# Tuning a minibinder against a sigma factor domain protein

The target is an RNA polymerase sigma factor 70 region 4 type 2 domain-containing protein from Eubacteriales. Its site is a largely helical surface that mixes hydrophobic and charged side chains.

Target sequence: MKKDDLEQIYKTYYHEIYLYALSLCKNTLEAEEITSDTFYKALLCAELQNESIKYWLLRVCKNIFIDQARQKKRRPVTPLEDIGSPSYDNVLERMIQNEDAKVLYHCILQLPDRYRELIYMFYFMNYSLKEIAHFTCQSTGTTRTALCRSRDKLRSILEREGYYEFP

Starting binder, 63 residues in three helices: MTEEERKEEEFRRTLERARRARRELDGIDDDDEELERRVRREFDYFYDSGPPAAFAALVVFLQ

A model of the two together, with the target as the first chain:
Amino acid sequence: MKKDDLEQIYKTYYHEIYLYALSLCKNTLEAEEITSDTFYKALLCAELQNESIKYWLLRVCKNIFIDQARQKKRRPVTPLEDIGSPSYDNVLERMIQNEDAKVLYHCILQLPDRYRELIYMFYFMNYSLKEIAHFTCQSTGTTRTALCRSRDKLRSILEREGYYEFP
Amino acid sequence: MTEEERKEEEFRRTLERARRARRELDGIDDDDEELERRVRREFDYFYDSGPPAAFAALVVFLQ
Repeated sequence: MKKDDLEQIYKTYYHEIYLYALSLCKNTLEAEEITSDTFYKALLCAELQNESIKYWLLRVCKNIFIDQARQKKRRPVTPLEDIGSPSYDNVLERMIQNEDAKVLYHCILQLPDRYRELIYMFYFMNYSLKEIAHFTCQSTGTTRTALCRSRDKLRSILEREGYYEFP
Repeated sequence: MTEEERKEEEFRRTLERARRARRELDGIDDDDEELERRVRREFDYFYDSGPPAAFAALVVFLQ
């Protein structure tokens, strides 16, 4: 892959891949590491033009997360983030200017892990139900039900936080 | 391409995302004019906020 092509891919997809990684691990340093490793693998692979680079990057990102989660169960490590630090949101806050969008995003982070991943894949990454079902090894019916439950849970979280009426 | 044309193209992509979500999750493929009005309102509200298409599409179905 040419250096200039990688730079453009990085600029185009960095924030989306970072948000996806963060939704999986909820640890800013871990998310940064996973994101960097994702783009490092893109640099090593020059022949990915026959599928969407977006979908390939997401698969790589998820696989890195899964491998790291398996390693943590075998060899627990000290969290890399600064304990007690509010800094996890700095990159996100610069990306998100609208205060209601910030609240919505923070409420999405409060979802159970599976529901949060499904909301991100469907709404932020524009995966179809069929693609998500394949990615998660579930039926499309099960996936639809889980996404609908994810919306219901997100609505409940928004109401609990006092945001039951969006503009 | 002008900024106005770019914004309108992004709106049309956002509307398509919302139509897909309504069809795939809720099984509804009617009332395109009302969906378009709701999507336009939320899109304009979130336009300068990171990924506006995703926020607008999600908010339409949370209401």

The binder's first helix lies against target Phe122, the loop from Asn126 to Leu129, and Arg151. The second meets target Asn98 and Asp100, while the third covers target Leu104, Tyr123, Phe124, Leu154 and Phe166.

All structures and binding outcomes here are predictions from modeled interfaces, not measurements. Each variant is compared with the parent sequence, meaning the best design so far.

## 1. D26F

Does D26F gain or lose affinity relative to the starting sequence?

Prediction: It loses affinity.

Binder Asp26, in the first helix, forms a salt bridge with target Arg151. Phenylalanine cannot pair charges, but the variant has no reliable modeled position, so the cause remains uncertain.

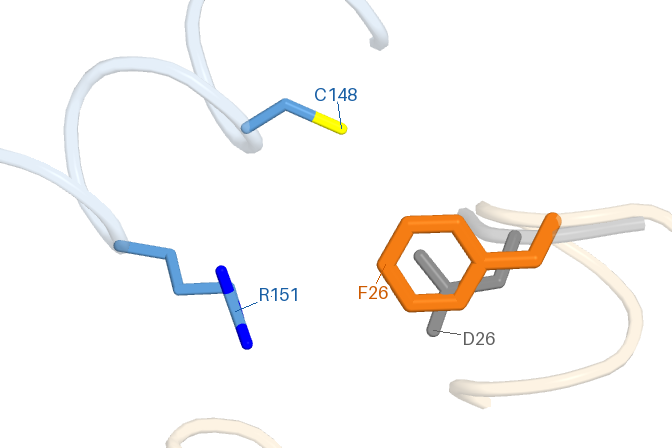
D26F near target Cys148 and Arg151, with the old side chain gray, the new one orange and target residues blue. These views use one predicted model apiece and draw its polar contacts as dashes; only those that persist from model to model count as bonds in the text.

## 2. L25Y

Does L25Y impair binding to the target?

Prediction: Yes, binding is severely impaired.

Binder Leu25 nestles against target Phe122, Leu129 and Leu147. Tyrosine may be too large or polar for this hydrophobic patch, though no dependable structure emerges to confirm it.

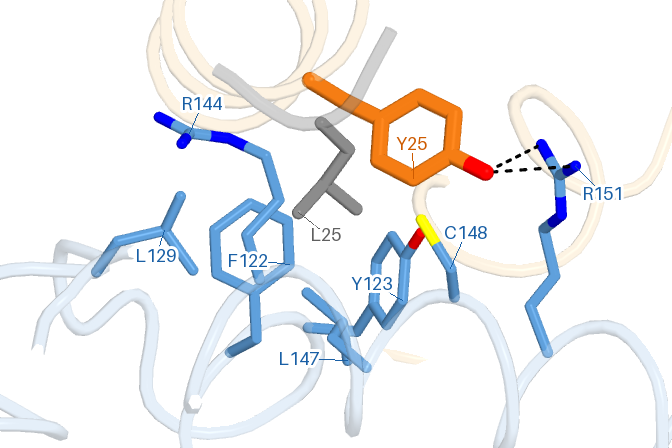
L25Y among target Phe122, Leu129, Leu147 and their neighbors.

## 3. D26G

Which binds more strongly, D26G or the parent sequence?

Prediction: The variant appears stronger and becomes the parent sequence.

The salt bridge to target Arg151 gives way to a hydrogen bond from the backbone of binder Gly26. The charge pair seems dispensable, and removing the side chain may let the backbone approach more comfortably.

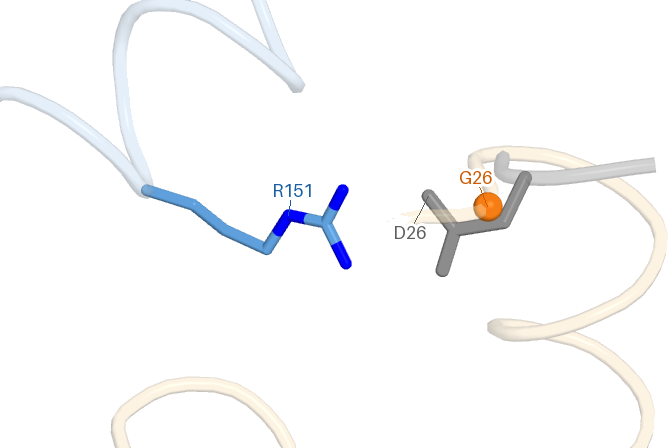
D26G beside target Arg151.

## 4. R17S+F46W+F55Y

Is R17S+F46W+F55Y better, worse or a tie?

Prediction: A tie, so the parent sequence stays.

Binder Ser17 loses arginine's hydrogen bond to the target Tyr123 backbone. Binder Trp46 keeps target Asn98, Asp100 and Ala101 but leaves Phe166, while binder Tyr55 keeps target Ala101 and Leu104 but leaves Ile96 and Phe124. The aromatic replacements may preserve enough packing.

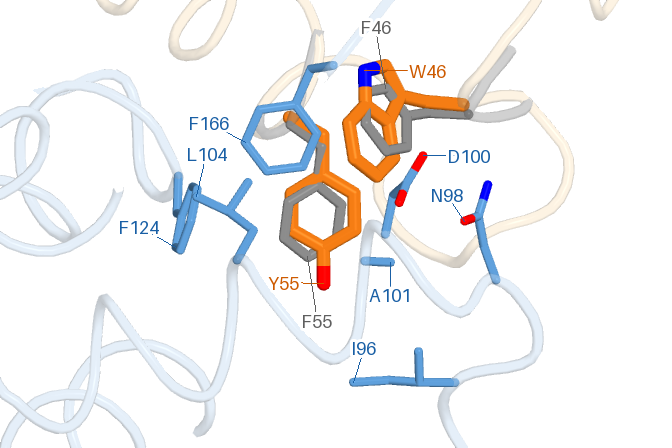
F46W and F55Y with target Asn98, Asp100, Ala101 and Leu104.

## 5. A57I

Does A57I loosen the binder's hold on the target?

Prediction: No, the hold becomes firmer, and A57I is carried forward.

In the binder's third helix, Ala57 only grazes target Tyr123. Isoleucine reaches far enough to pack against it, probably burying more of the aromatic ring.

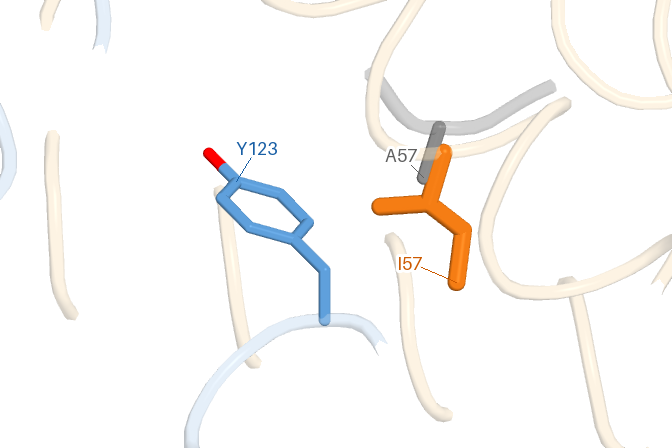
A57I beside target Tyr123.

## 6. F46N+I57A+V59I

Does F46N+I57A+V59I gain or lose affinity against the parent sequence?

Prediction: It loses affinity.

Binder Asn46 hydrogen-bonds to target Asn98 but gives up phenylalanine's packing against Asn98, Asp100 and Ala101. Binder Ala57 largely vacates target Tyr123, while binder Ile59 adds contact with target Leu104. Reversing the favorable A57I probably contributes, though the individual costs cannot be separated.

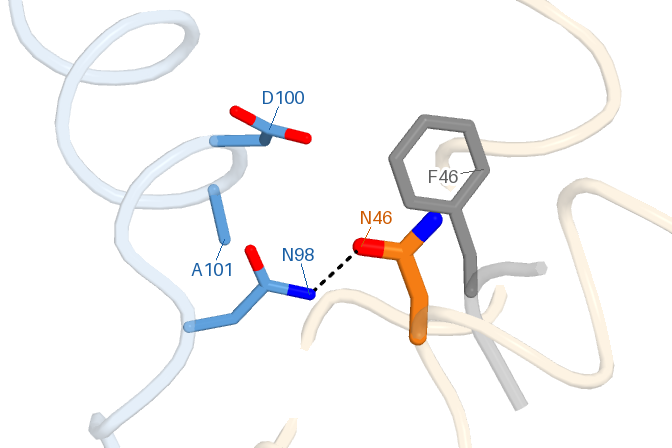
F46N with target Asn98, Asp100 and Ala101.

## 7. R20Q+F46V+L62Y

Does R20Q+F46V+L62Y impair binding?

Prediction: Yes, binding is impaired.

Binder Gln20 loses arginine's hydrogen bonds to target Asn126 and Tyr127, and the smaller binder Val46 reaches only target Asn98. Binder Tyr62 extends its packing to target Arg151, Arg155 and Leu158, yet that broader contact does not rescue the combination.

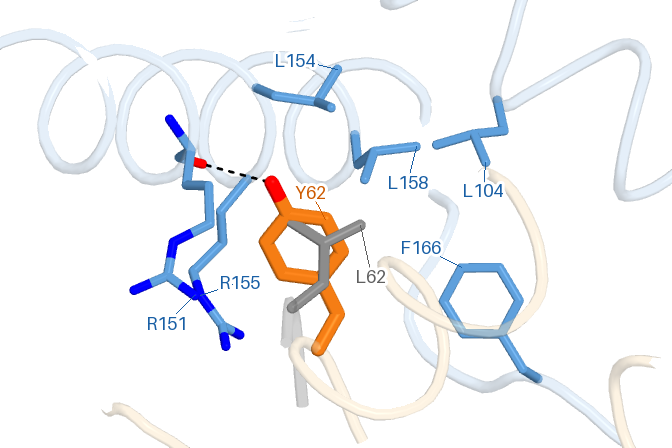
L62Y among target Arg151, Leu154, Arg155 and Leu158.

## 8. Y45R

How does Y45R rank against the parent sequence?

Prediction: They look equivalent, and the parent sequence stays.

In the binder's second helix, Arg45 turns tyrosine's hydrogen bond with target Asp100 into a salt bridge and rests against target Phe166 instead of Pro167. The first helix meanwhile loses hydrogen bonds to target Asn126 and Tyr127, perhaps offsetting the charge pairing.

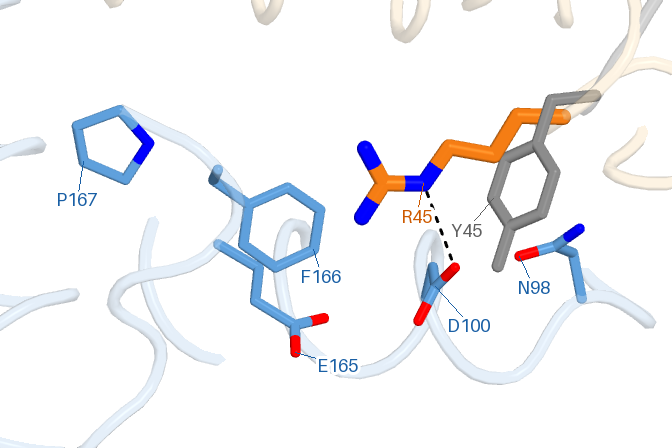
Y45R with target Asn98, Asp100, Phe166 and Pro167.

## 9. R20T+S49Y+A54S

Which label fits R20T+S49Y+A54S: better, worse or tie?

Prediction: Worse.

Binder Thr20 makes no lasting contact, and binder Tyr49 loses serine's hydrogen bonds to the target backbone at Gln97 and Asn98. Binder Ser54 gains a bond to the target Tyr123 backbone, apparently too little to make up for these losses.

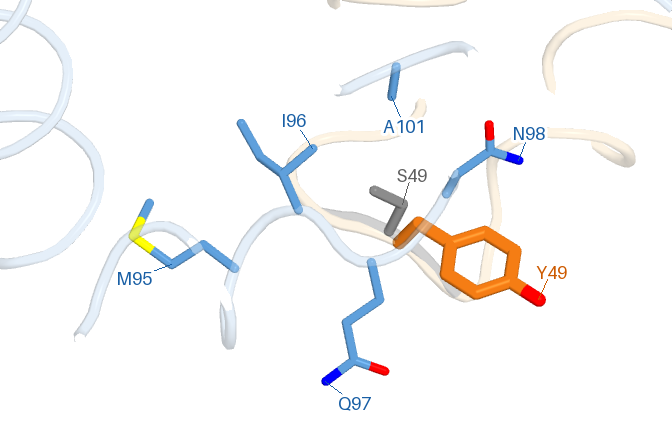
S49Y near target Gln97 and Asn98.

## 10. S49M

Does S49M reduce how well the binder holds the target?

Prediction: Yes, the hold is greatly reduced.

Binder Ser49, in the loop before the third helix, hydrogen-bonds to the backbone of target Gln97 and Asn98. Methionine merely leans on Asn98, suggesting that this spot suits a small polar side chain.

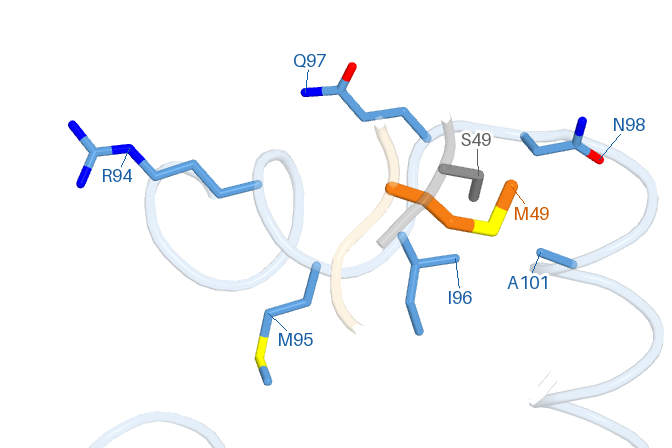
S49M beside target Met95, Gln97 and Asn98.

## 11. Y45L+L62E+Q63D

Is affinity gained or lost with Y45L+L62E+Q63D?

Prediction: Much affinity is lost.

The variant cannot be placed on the target with confidence. Binder Leu45 lacks the hydroxyl that can bond to target Asp100, while binder Glu62 and Asp63 would bring negative charge near hydrophobic target Leu154 and Phe166. Any of these could contribute.

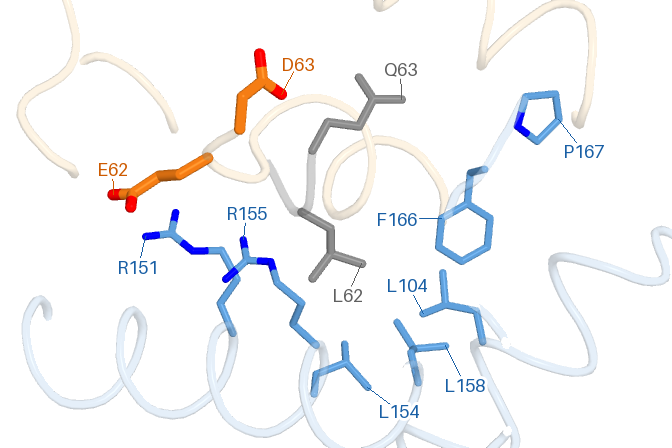
L62E and Q63D laid onto the parent's pose, near target Leu154, Arg155 and Phe166.

## 12. V59A

Does V59A impair binding to the target?

Prediction: No, binding is left about intact, and the parent sequence keeps valine.

Binder Ala59 still rests against target Phe166, as valine does. The extra bulk of valine seems to add little at this third-helix position.

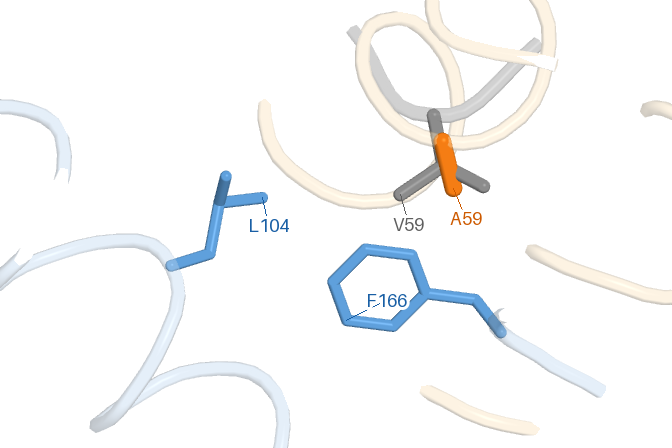
V59A with target Leu104 and Phe166.

## 13. R17N+R20H+F61I

Which binds more strongly, R17N+R20H+F61I or the parent sequence?

Prediction: The parent sequence binds more strongly.

Binder Asn17 still bonds to target Asn126, but it and binder His20 lose the arginines' bonds to the target backbone at Tyr123, Asn126 and Tyr127. That may outweigh the closer packing of binder Ile61 against target Tyr123 and Arg151.

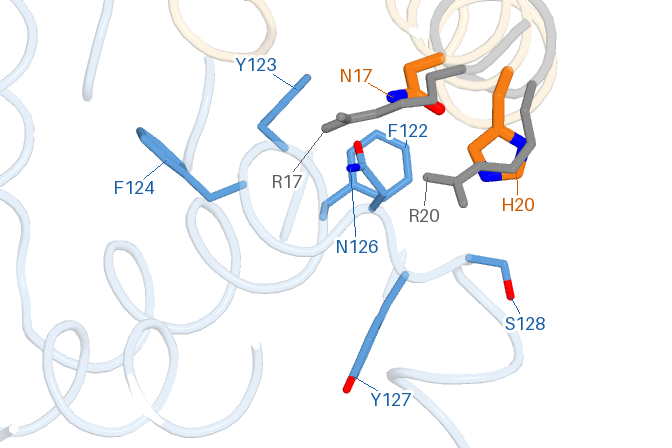
R17N and R20H near target Phe122, Tyr123, Asn126 and Ser128.

## 14. G26F+Y45R+P51L

Does G26F+Y45R+P51L count as better, worse or a tie?

Prediction: Better, and all three mutations enter the parent sequence.

Binder Arg45 forms a salt bridge with target Asp100, and nearby binder Asp48 gains a hydrogen bond to target Asn98. Binder Leu51 keeps target Phe124 but leaves Leu92, while binder Phe26, like glycine in the parent, only brushes target Arg151.

No single mutation earns the credit. Y45R alone ties and D26F fares worse in the starting sequence, so context may matter.

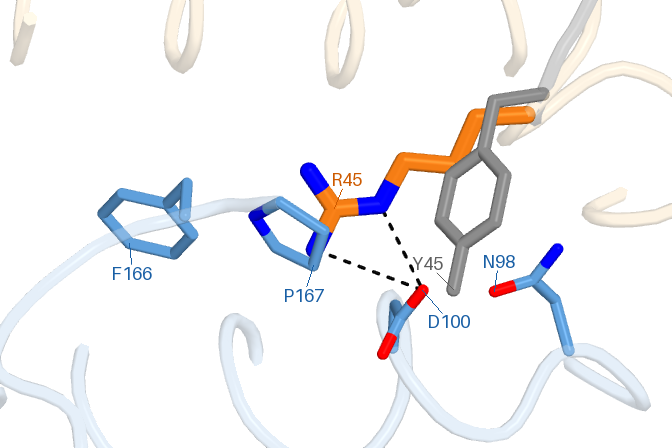
Y45R among target Asn98, Asp100, Phe166 and Pro167.

## 15. E24R

Does E24R weaken the binder's hold?

Prediction: No, the hold is essentially unaffected, and the parent sequence stays.

Binder Arg24 gives up glutamate's contacts with target Ser128 and Leu129 but retains its backbone hydrogen bond to target Arg144. Binder Leu25 regains target Leu129, which may compensate.

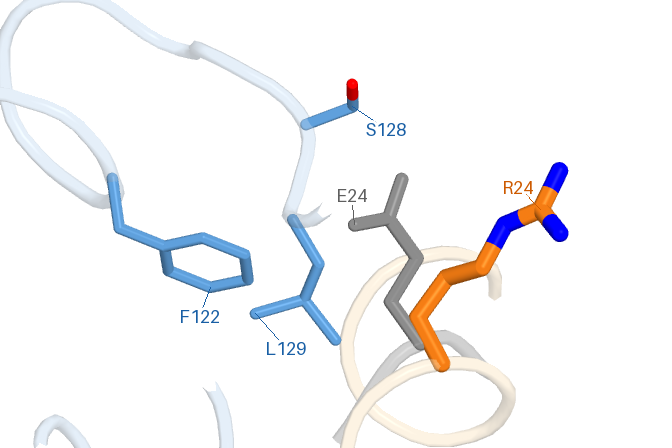
E24R near target Phe122, Ser128 and Leu129.

## 16. L62R

Does L62R gain or lose affinity relative to the parent sequence?

Prediction: It loses a great deal of affinity.

Binder Leu62 lies against target Arg151 and Leu154. With arginine, the binder adopts a different pose in which this residue meets target Phe122, Tyr123, Asn126 and Tyr127. Positive charge probably fits poorly in a hydrophobic spot flanked by target Arg151 and Arg155.

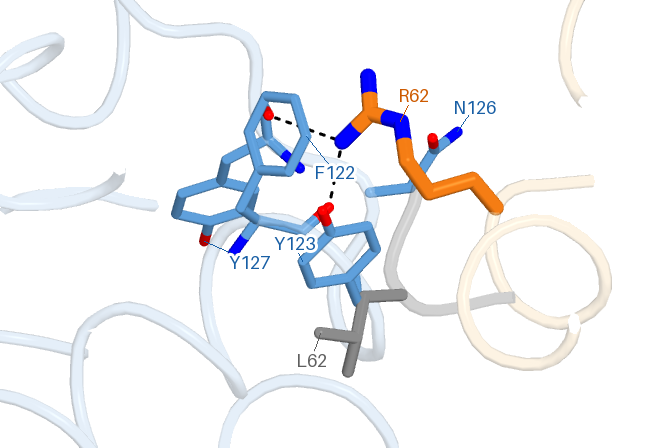
L62R with the old binder laid onto the new pose, beside target Phe122, Tyr123, Asn126 and Tyr127.

## 17. A54K

Does A54K impair binding?

Prediction: Yes, binding is impaired.

Binder Ala54 sits against target Phe124. Lysine keeps that contact, bonds to the same residue's backbone and forms a salt bridge with target Glu16, while binder Leu51 loses target Phe124. Crowding is possible, but the contacts do not clearly explain the result.

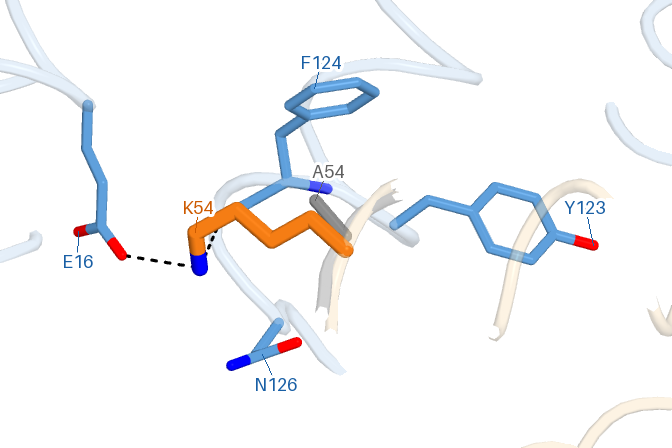
A54K with target Glu16, Tyr123 and Phe124.

## 18. R20K

Which is the stronger binder, R20K or the parent sequence?

Prediction: Neither; they look equivalent, and arginine stays.

In this parent, binder Arg20 only hydrogen-bonds to target Asn126. Lysine loses that bond and just skims target Ser128, suggesting that the bond contributes little here.

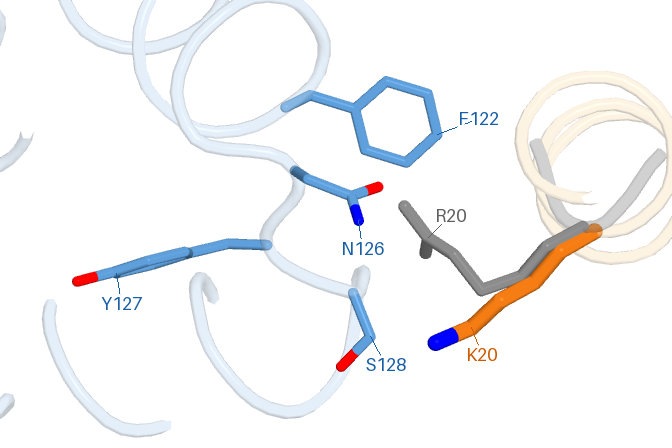
R20K near target Asn126, Tyr127 and Ser128.

## What the target wants from a binder

Variant 14 is the best overall, differing from the start by D26F+Y45R+P51L+A57I. Its predicted binding is far better than the start's, and its interface is modeled with confidence.

Final sequence: MTEEERKEEEFRRTLERARRARRELFGIDDDDEELERRVRREFDRFYDSGLPAAFAILVVFLQ

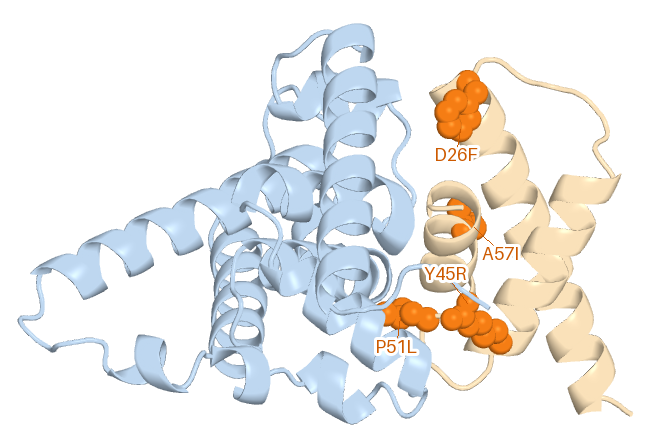
The final complex, with the target pale blue, the binder pale orange and side chains that differ from the start as orange spheres.

The predictions favor a hydrophobic third helix, with binder Phe55, Ile57, Leu58 and Leu62 covering target Leu104, Tyr123, Phe124 and Leu154. Isoleucine at binder position 57 is the clearest packing gain. Position 54 does better with alanine than lysine, while 59 accepts valine or alanine.

Around target Asn98 and Asp100, they favor a small hydrogen-bonding serine at binder position 49, tyrosine or arginine at 45, and probably an aromatic ring at 46. In the binder's first helix, Leu25 suits target Phe122, and neither 24 nor 26 needs to be acidic. Arginine or lysine serves at 20; other replacements fare worse, but appear only alongside further mutations.

The predictions argue most strongly against tyrosine at binder position 25, methionine at 49 and a charged side chain at 62, where the evidence is clearest for arginine.